# Substitutions in an antibody Fv against Chitinophaga GrpE

The target was the GrpE protein from Chitinophaga: MDPLLTLHIRIINQVFELDKKTTAKPELLSLQRNIDRIKQHFEEAGYTILNPLGEPYRETRVDYEASITGDMAAEMEIVNVIKPVVYYTEGGQKSILQKGVVIAAAK

The starting Fv, with its heavy chain (HC) and light chain (LC) each numbered sequentially, was: VH: QVQLVQSGAEVKKPGASVKVSCKGSGYTFTSYSLHWVRQAPGQRLEWIGEILLKPVYAKYNQKFKGRVTLTVDISASTAYMELSSLRSEDTAVYYCARASSSGALAIWGQGTLVTVSS VL: DVVMTQSPLSLPVTPGEPASISCRSSQSVVRISGKSYLNWYLQKPGQSPQLLIYGVSNRASGVPDRFSGSGSGTDFTLKISRVEAEDVGVYYCMQNARTPRTFGQGTKVEIK

Here is the predicted structure of the unmutated complex.
Amino acid sequence: MDPLLTLHIRIINQVFELDKKTTAKPELLSLQRNIDRIKQHFEEAGYTILNPLGEPYRETRVDYEASITGDMAAEMEIVNVIKPVVYYTEGGQKSILQKGVVIAAAK
Amino acid sequence: QVQLVQSGAEVKKPGASVKVSCKGSGYTFTSYSLHWVRQAPGQRLEWIGEILLKPVYAKYNQKFKGRVTLTVDISASTAYMELSSLRSEDTAVYYCARASSSGALAIWGQGTLVTVSS
Amino acid sequence: DVVMTQSPLSLPVTPGEPASISCRSSQSVVRISGKSYLNWYLQKPGQSPQLLIYGVSNRASGVPDRFSGSGSGTDFTLKISRVEAEDVGVYYCMQNARTPRTFGQGTKVEIK
């Protein structure tokens, strides 16, 4: 992988962690504007950062890897996201730069 | 034959909204992104945004953020552009265009004239 | 935003003579792959734009070889080796490297 893409993934993952931490604490919500703006800069540079939290778990998805917690059920959902899904688009070529790392559980 | 066919011309008053459709045929609809571009009379082409498929995700020119919404109906192979809070300067021909694998806009719709007049 | 600047804005030509259009970007259009994302379009009178050149120098399918593109960095050129009557219209360069995508002002090519 190109070293610049590797650097950007590392930064995106840190921004994702900051987003989670600031959302979890009311006293830190003032930082959300800065975090959103950093995410927007990555979006403008061809990255797409997806947080699949709360989406139905689908075994056919190739853009994340899931661990199951608790009993299997007919309807499962993503209950925790450890790493976001990151796509990179250059020209017309979209690639999975990082598979999401998620936890799924029965609904 | 790959084609993009757009909905017909519209006349709107300031403050209204317009929704332009773009139906794709002759190709696998979800395999390519669609772009929206407009051209006011006598002016340059202006990029509005794109909608990625697999998964569906819209990216916008910040100039239009808050007023434009891009959506898609995959079962109908149709994309939509909705522009709200219309002003007279929104009078333009609105195009949809499909990106090729190189990202270039190789296939264009016929254009939809939207006229905003008081 | 990447500003695209074309020159000249109006280009009257005699059929059979060459034509040259320049395009300058305010920022590099080179991406991580090393590829440059600079395209050229022709909009003939009353028609939708049509792709002529992508990736600086690659002719789109069906485009005659009298059209050629060149350039690097921020400076790009479209050449028509021998202008034909069917080549009249407005030519646009476009960068496809960054969001938002942006077009030049257009160069109107017409028969004098």
């Amino acid at each position: 992988m190109d070293p610049l893409l590797t650097l950007h993934i590392r930064i995106i993952n840190q921004v994702f962690e900051l987003d989670k931490k600031t959302t979890a604490k009311p006293e830190l919500l003032s930082l959300q504007r800065n975090i959103d703006r950093i995410k927007q800069h990555f979006e403008e540079a061809g990255y797409t950062i997806l947080n699949p939290l709360g989406e139905p778990y689908r075994e056919t998805r190739v853009d994340y890897e899931a661990s199951i917690t608790g009993d299997m059920a007919a309807e499962m959902e993503i209950v925790n996201v450890i790493k976001p899904v990151v796509y990179y688009t250059e020209g017309g070529q979209k690639s999975i730069l990082q598979k999401g790392v998620v936890i799924a559980a029965a609904k | 034959q790959v084609q993009l066919v757009q909905s017909g011309a519209e006349v709107k008053k300031p403050g209204a909204s317009v929704k332009v459709s773009c139906k794709g045929s002759g190709y696998t609809f979800t395999s390519y992104s669609l772009h929206w571009v407009r051209q006011a009379p006598g002016q340059r082409l202006e990029w509005i945004g794109e909608i990625l498929l697999k998964p569906v995700y819209a990216k916008y020119n910040q100039k239009f953020k808050g007023r434009v919404t891009l959506t898609v109906d995959i079962s109908a192979s149709t994309a939509y552009m909705e522009l709200s809070s219309l002003r007279s300067e929104d009078t333009a021909v609105y195009y949809c265009a499909r990106a090729s694998s190189s990202g270039a806009l190789a296939i264009w719709g016929q254009g939809t004239l939207v006229t905003v007049s008081s | 935003d990447v500003v695209m600047t074309q020159s000249p804005l109006s280009l009257p030509v005699t059929p059979g003579e060459p034509a040259s259009i320049s395009c300058r970007s305010s920022q590099s259009v080179v991406r991580i792959s090393g590829k440059s994302y600079l395209n050229w379009y022709l909009q003939k009178p009353g028609q939708s734009p049509q792709l002529l050149i992508y990736g600086v120098s690659n002719r789109a399918s069906g485009v005659p070889d009298r059209f050629s593109g060149s350039g690097s960095g921020t400076d790009f050129t479209l050449k028509i080796s021998r202008v034909e009557a069917e080549d009249v219209g407005v030519y646009y360069c476009m960068q496809n490297a960054r969001t938002p995508r942006t077009f030049g002002q257009g160069t109107k090519v017409e028969i004098k």

All structures and effects described here were computed rather than measured, and rest on a model's assessment of the predicted interface.

## Step 1: HC S101K

Consider HC S101K, in CDR-H3, where the serine used its backbone to hydrogen-bond with target Q93. Relative to the starting design, predicted affinity rose, and this variant became the running best. The lysine only grazed target G92 and Q93, so its contacts did not explain the gain.

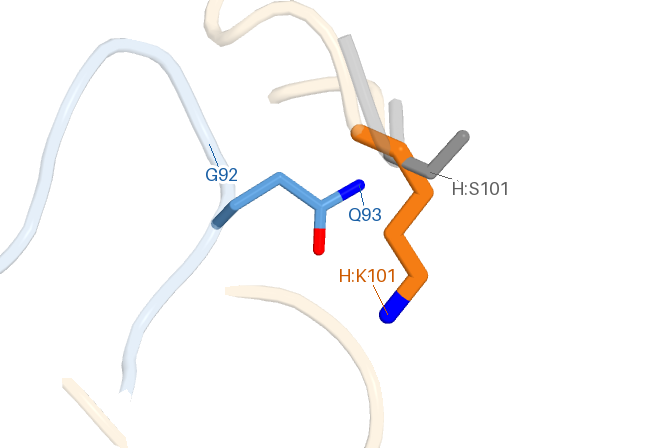
HC S101K beside target G92 and Q93, with the old side chain in gray, the new one in orange and target residues in blue. Only one of the repeated predictions is pictured each time, with dashes for its possible hydrogen bonds; the text follows the consensus of the predictions, so the two can differ.

## Step 2: LC R31F and LC Y37K

Both substitutions fell in CDR-L1. LC R31 had hydrogen-bonded to the backbone of target A45 and rested against E90, while LC Y37 had hydrogen-bonded to target E90 and lain against E90 and G91. The prediction was a large reduction in binding, and the pair was dropped.

The model could no longer place the Fv reliably. Phenylalanine lacks arginine's hydrogen-bond donors and lysine lacks tyrosine's flat ring, so either change could have been responsible.

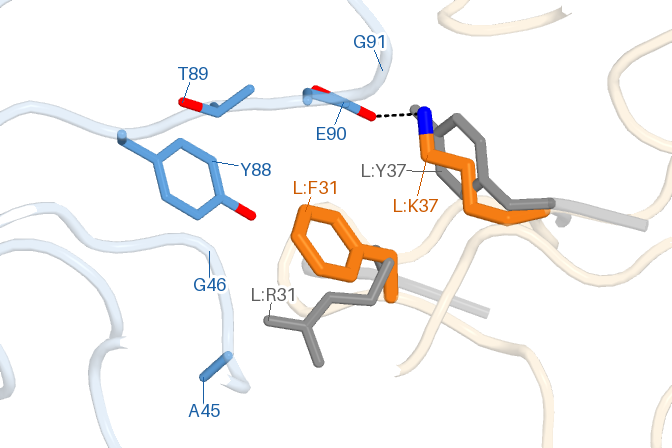
LC R31F and LC Y37K with target A45, G46 and Y88 through G91.

## Step 3: LC R31H and LC N96Q

Histidine replaced the arginine that reached target A45 and E90, and glutamine replaced LC N96, a CDR-L3 residue in faint contact with target G91. Computationally, this variant bound far less favorably than the running best and was set aside.

No dependable binding geometry emerged. Histidine is shorter than arginine and mostly neutral, so it may have failed to reach target A45, although the glutamine could also have contributed.

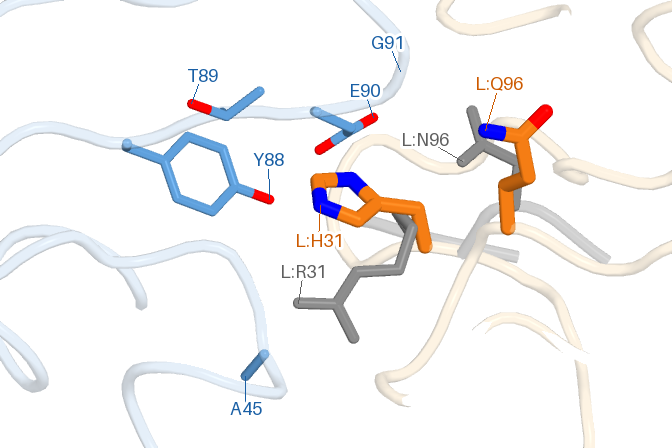
LC R31H and LC N96Q laid onto the earlier design's pose, near target A45, Y88, E90 and G91.

## Step 4: HC Y57G and HC K59R

In CDR-H2, HC Y57 had hydrogen-bonded to target E43 and packed against E43 and T48. HC K59 had formed a salt bridge with target E43, plus hydrogen bonds to T48 and the backbones of E43 and Y47. Given both substitutions, the variant was expected to fall far short of the running best, and it was not kept.

Its placement on the target was uncertain. Glycine removed the whole aromatic side chain, and arginine, though still positive, may not have fitted the polar network around lysine's compact amino group. The two effects could not be separated.

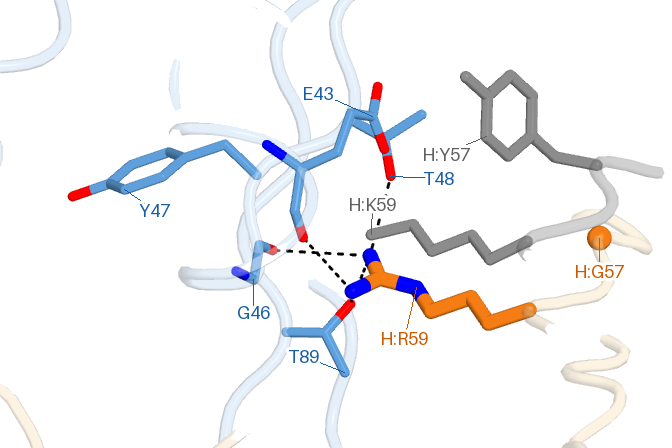
HC Y57G and HC K59R with target E43, G46, Y47, T48 and T89.

## Step 5: HC K54D

This substitution reversed the charge of a CDR-H2 residue whose backbone hydrogen-bonded to target K94. The modelled interaction was essentially undisturbed, and the running best kept its lysine. Aspartate made the same bond, which suggests that the main chain mattered more here than the charge attached to it.

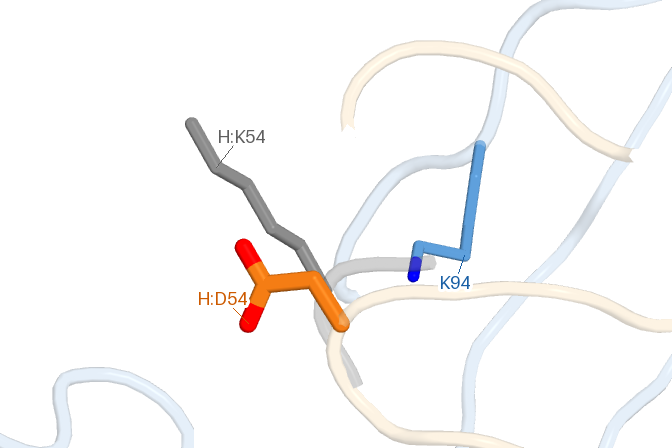
HC K54D beside target K94.

## Step 6: HC K54D and HC S100N

Take HC K54D again, at the backbone contact with target K94, now with asparagine replacing HC S100, which brushed target G92 from CDR-H3. Predicted affinity was neither appreciably raised nor lowered, and neither substitution was carried forward. Both contacts persisted, so the exchanged side chains probably contributed little.

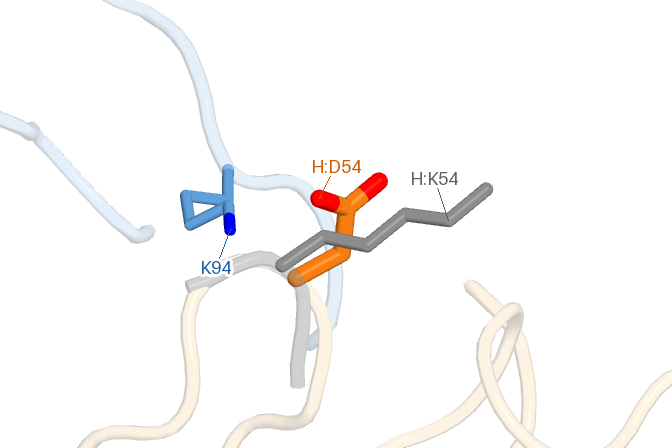
HC K54D, one of this step's two substitutions, with target K94.

## Step 7: HC L53V and HC S102F

HC L53 in CDR-H2 had only marginal contact with target K94, as did HC S102 in CDR-H3 with target G91 and G92. The predicted call for valine and phenylalanine in their places was sharply reduced binding, so the running best stood.

The model gave no trustworthy complex to inspect. Either substitution might have altered the shape of its loop, but such light original contacts did not account for the loss.

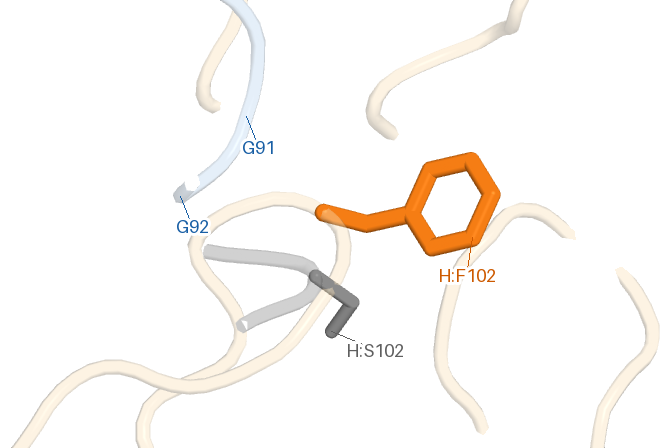
HC S102F laid onto the earlier design's pose, beside target G91 and G92.

## Step 8: LC R31I

Here the arginine that bonded to the target A45 backbone and leaned on E90 was changed alone. In the calculation, the isoleucine variant bound much less favorably than the running best and was discarded.

It had no well-defined docking position, and this time a single substitution was responsible. Isoleucine is short, branched and nonpolar, so the likely loss was a long, positive side chain able to donate a hydrogen bond while lying beside an acidic residue.

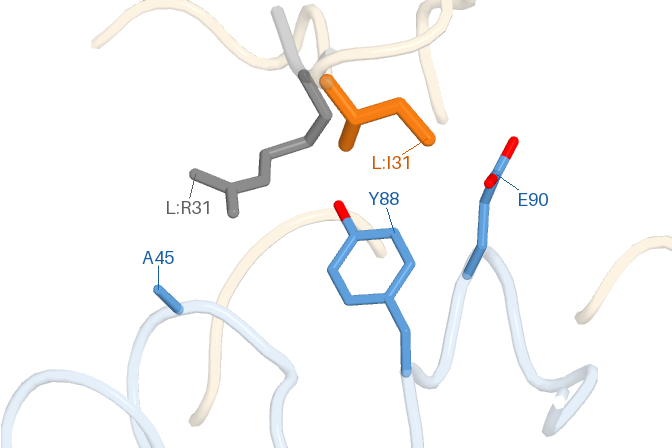
LC R31I with target A45, Y88 and E90.

## Step 9: HC S102M

Methionine alone replaced the serine that skimmed target G91 and G92. The variant was expected to bind far more weakly than the running best, so serine stayed. The Fv could not be positioned with confidence. Evidently a residue with very little target contact could still matter, perhaps through its effect on CDR-H3 conformation.

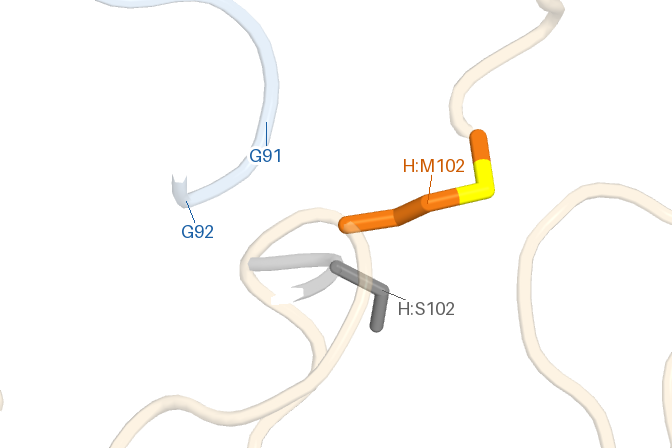
HC S102M laid onto the earlier design's pose, next to target G91 and G92.

## Step 10: HC S102G

The same serine, at the edge of target G91 and G92, now lost its side chain altogether. The predicted interaction was severely undermined, and glycine was rejected.

Again the model found no reliable arrangement. Crowding could not explain both this result and the methionine one. Serine may have supported the local loop structure, although its target contacts offered no evidence on that.

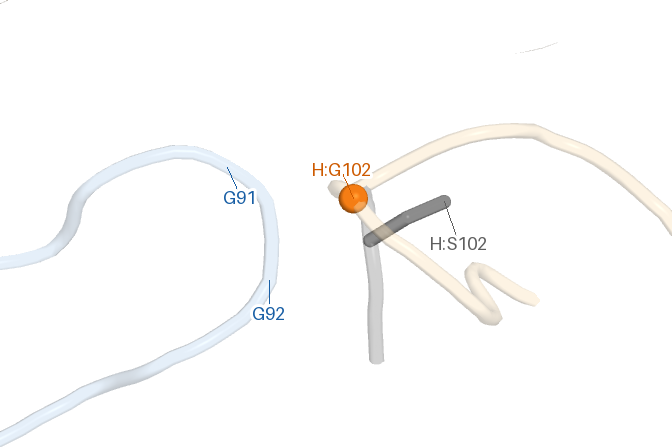
HC S102G laid onto the earlier design's pose, with target G91 and G92.

## Step 11: HC S100M and LC Y37F

Consider methionine for HC S100, which lightly met target G92, together with phenylalanine for LC Y37, which hydrogen-bonded to target E90 and covered E90 and G91. Relative to the running best, predicted affinity was lowered, and the pair was left behind.

Methionine still grazed target G92, and HC K101 gained a backbone-to-backbone hydrogen bond with target Q93. Phenylalanine preserved the ring's packing but lost the bond to target E90. The missing hydroxyl was the likeliest cause, though it was not tested alone.

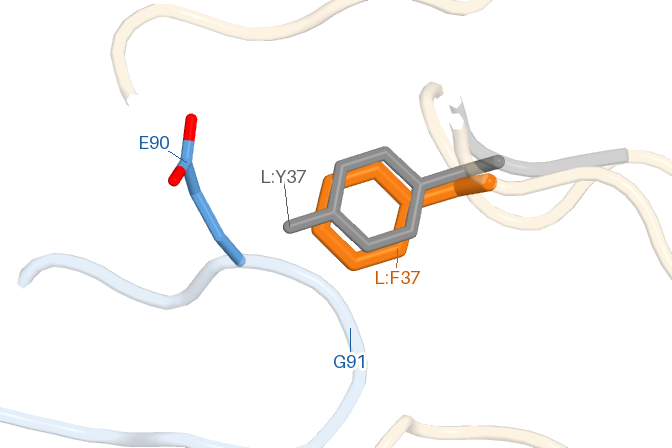
LC Y37F against target E90 and G91.

## Step 12: HC S102E and LC Y37L

Glutamate replaced the serine bordering target G91 and G92, and leucine replaced the tyrosine that engaged target E90 and G91. The prediction was reduced binding, so the running best was unchanged.

Leucine retained packing against target E90 but lost the hydrogen bond and the G91 packing, a plausible source of the decline. Glutamate kept serine's faint contacts. That the complex could still be modelled with it argued against a simple size limit at HC position 102.

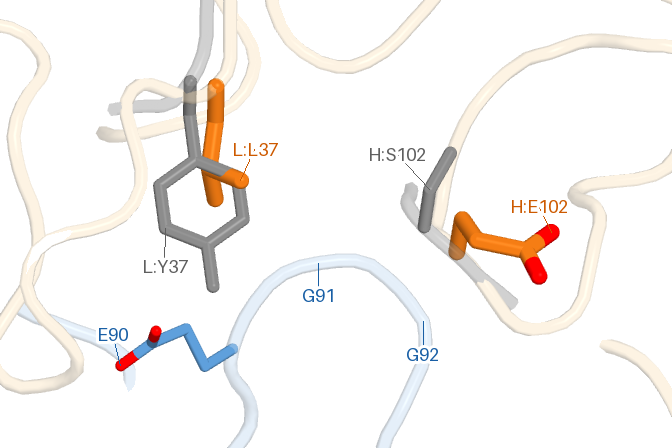
LC Y37L and HC S102E with target E90, G91 and G92.

## Step 13: HC K59A and LC R31K

Alanine replaced the HC lysine bonded to target E43, Y47 and T48, while lysine replaced the LC arginine contacting target A45 and E90. Computationally, this variant compared very unfavorably with the running best and was not retained.

LC K31 preserved the bond to the target A45 backbone and packed against Y88 and E90, whereas HC A59 made no consistent contact. Nearby, HC Y57 lost its bond and packing with target E43, and HC K54 lost its bond to target K94, although HC L52 gained packing there. The pattern pointed toward HC K59 as an anchor for CDR-H2, without clearing LC R31K.

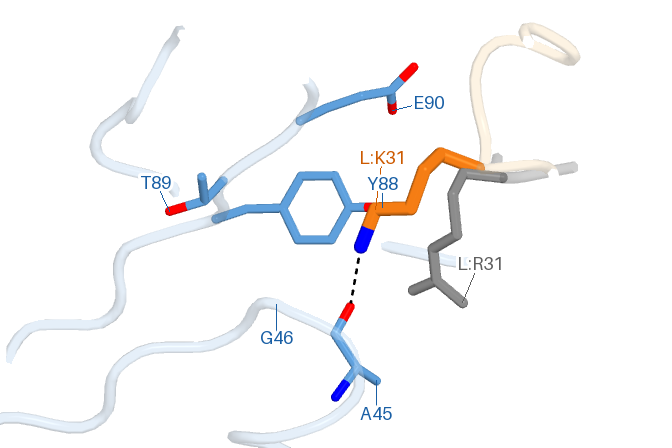
LC R31K with target A45, G46, Y88, T89 and E90.

## Step 14: LC Y37K and LC T99V

Lysine again replaced the tyrosine at target E90 and G91. Valine replaced LC T99 in CDR-L3, which packed against target E44 and shared a backbone-to-backbone hydrogen bond with it. Given this pair, binding was expected to fall well below that of the running best, and neither was kept.

The predicted placement was unreliable, as it had been with LC Y37K in step 2. That cast suspicion on the lysine, since valine matches threonine's shape and could in principle make the same backbone bond. Neither step isolated it, however.

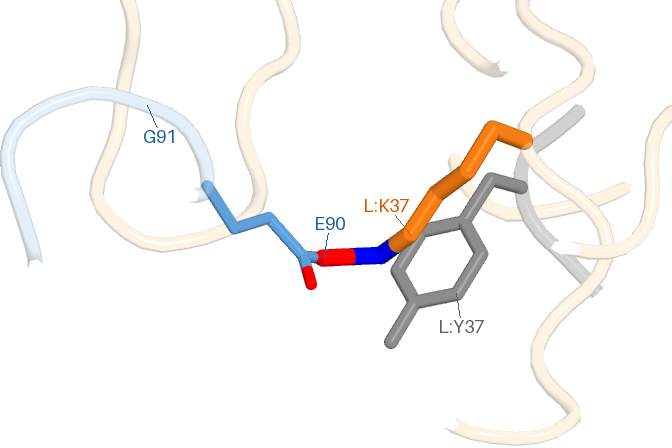
LC Y37K beside target E90 and G91.

## Step 15: HC L52D and LC T99S

Aspartate replaced HC L52, a CDR-H2 residue that scarcely reached target T48, and serine replaced the LC threonine at target E44. With these substitutions the modelled interaction was reinforced, and both joined HC S101K in the running best.

HC D52 formed a salt bridge with target K94, while LC S99 kept the backbone bond and packing with target E44. HC K59 exchanged its salt bridge to target E43 for packing. The new charge pair was a plausible source of the gain, but the serine may have shared in it.

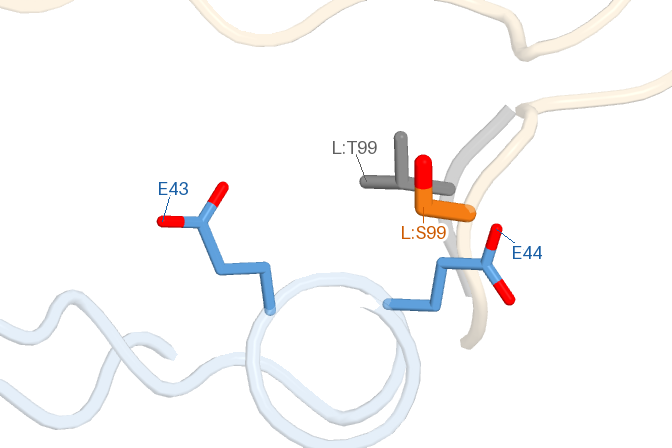
LC T99S with target E43 and E44.

## Step 16: HC A99S and LC S99I

Consider serine for HC A99, a CDR-H3 residue without persistent target contact, and isoleucine for LC S99, which bonded to and rested on target E44. Predicted affinity rose relative to the running best, and both substitutions were kept.

HC S99 likewise made no stable contact, LC I99 maintained both interactions with target E44, and LC R31 lost a hydrogen bond to target Y88. Isoleucine might have covered more of the glutamate's aliphatic stem, but the contacts did not establish why the pair helped.

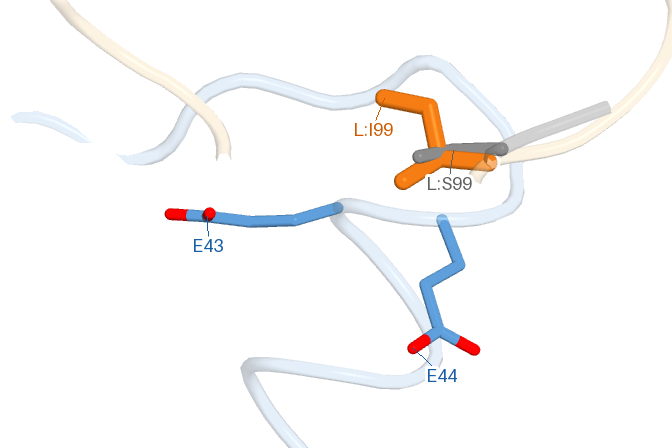
LC S99I with target E43 and E44.

## The final design and what the predictions favored

The best design overall came from step 16 and carried HC L52D, HC A99S, HC S101K and LC T99I relative to the start. It was predicted to bind far better than the starting Fv, with a confidently modelled interface.

Its sequence was: VH: QVQLVQSGAEVKKPGASVKVSCKGSGYTFTSYSLHWVRQAPGQRLEWIGEIDLKPVYAKYNQKFKGRVTLTVDISASTAYMELSSLRSEDTAVYYCARSSKSGALAIWGQGTLVTVSS VL: DVVMTQSPLSLPVTPGEPASISCRSSQSVVRISGKSYLNWYLQKPGQSPQLLIYGVSNRASGVPDRFSGSGSGTDFTLKISRVEAEDVGVYYCMQNARIPRTFGQGTKVEIK

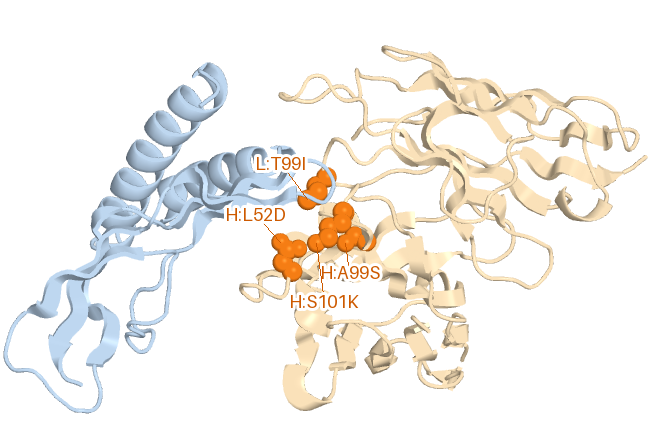
The whole final complex, with the target in pale blue, the binder in pale orange and side chains that differ from the start as orange spheres.

On the light chain, the predictions favored surrounding target E90 with hydrogen bonds and packing. That meant a long, positive donor at LC 31, with arginine the best supported, and tyrosine at LC 37. LC I32 and LC S33 also bonded to target E90 but were never varied. LC 99 held target E44 through its backbone with threonine, serine or isoleucine, the last appearing in the best combination.

On the heavy chain, they favored keeping HC Y57 and HC K59 against target E43 and T48, with an acidic HC 52 facing target K94. Lysine was preferred to serine at HC 101, whose backbone bonded to target G92 and Q93 in the final model, while HC 54 accepted either charge.

The predictions argued against a nonpolar residue at LC 31 and against replacing HC S102, despite its sparse contacts. Every variant that changed LC Y37, HC Y57 or HC K59 also fared worse, though always alongside a second substitution.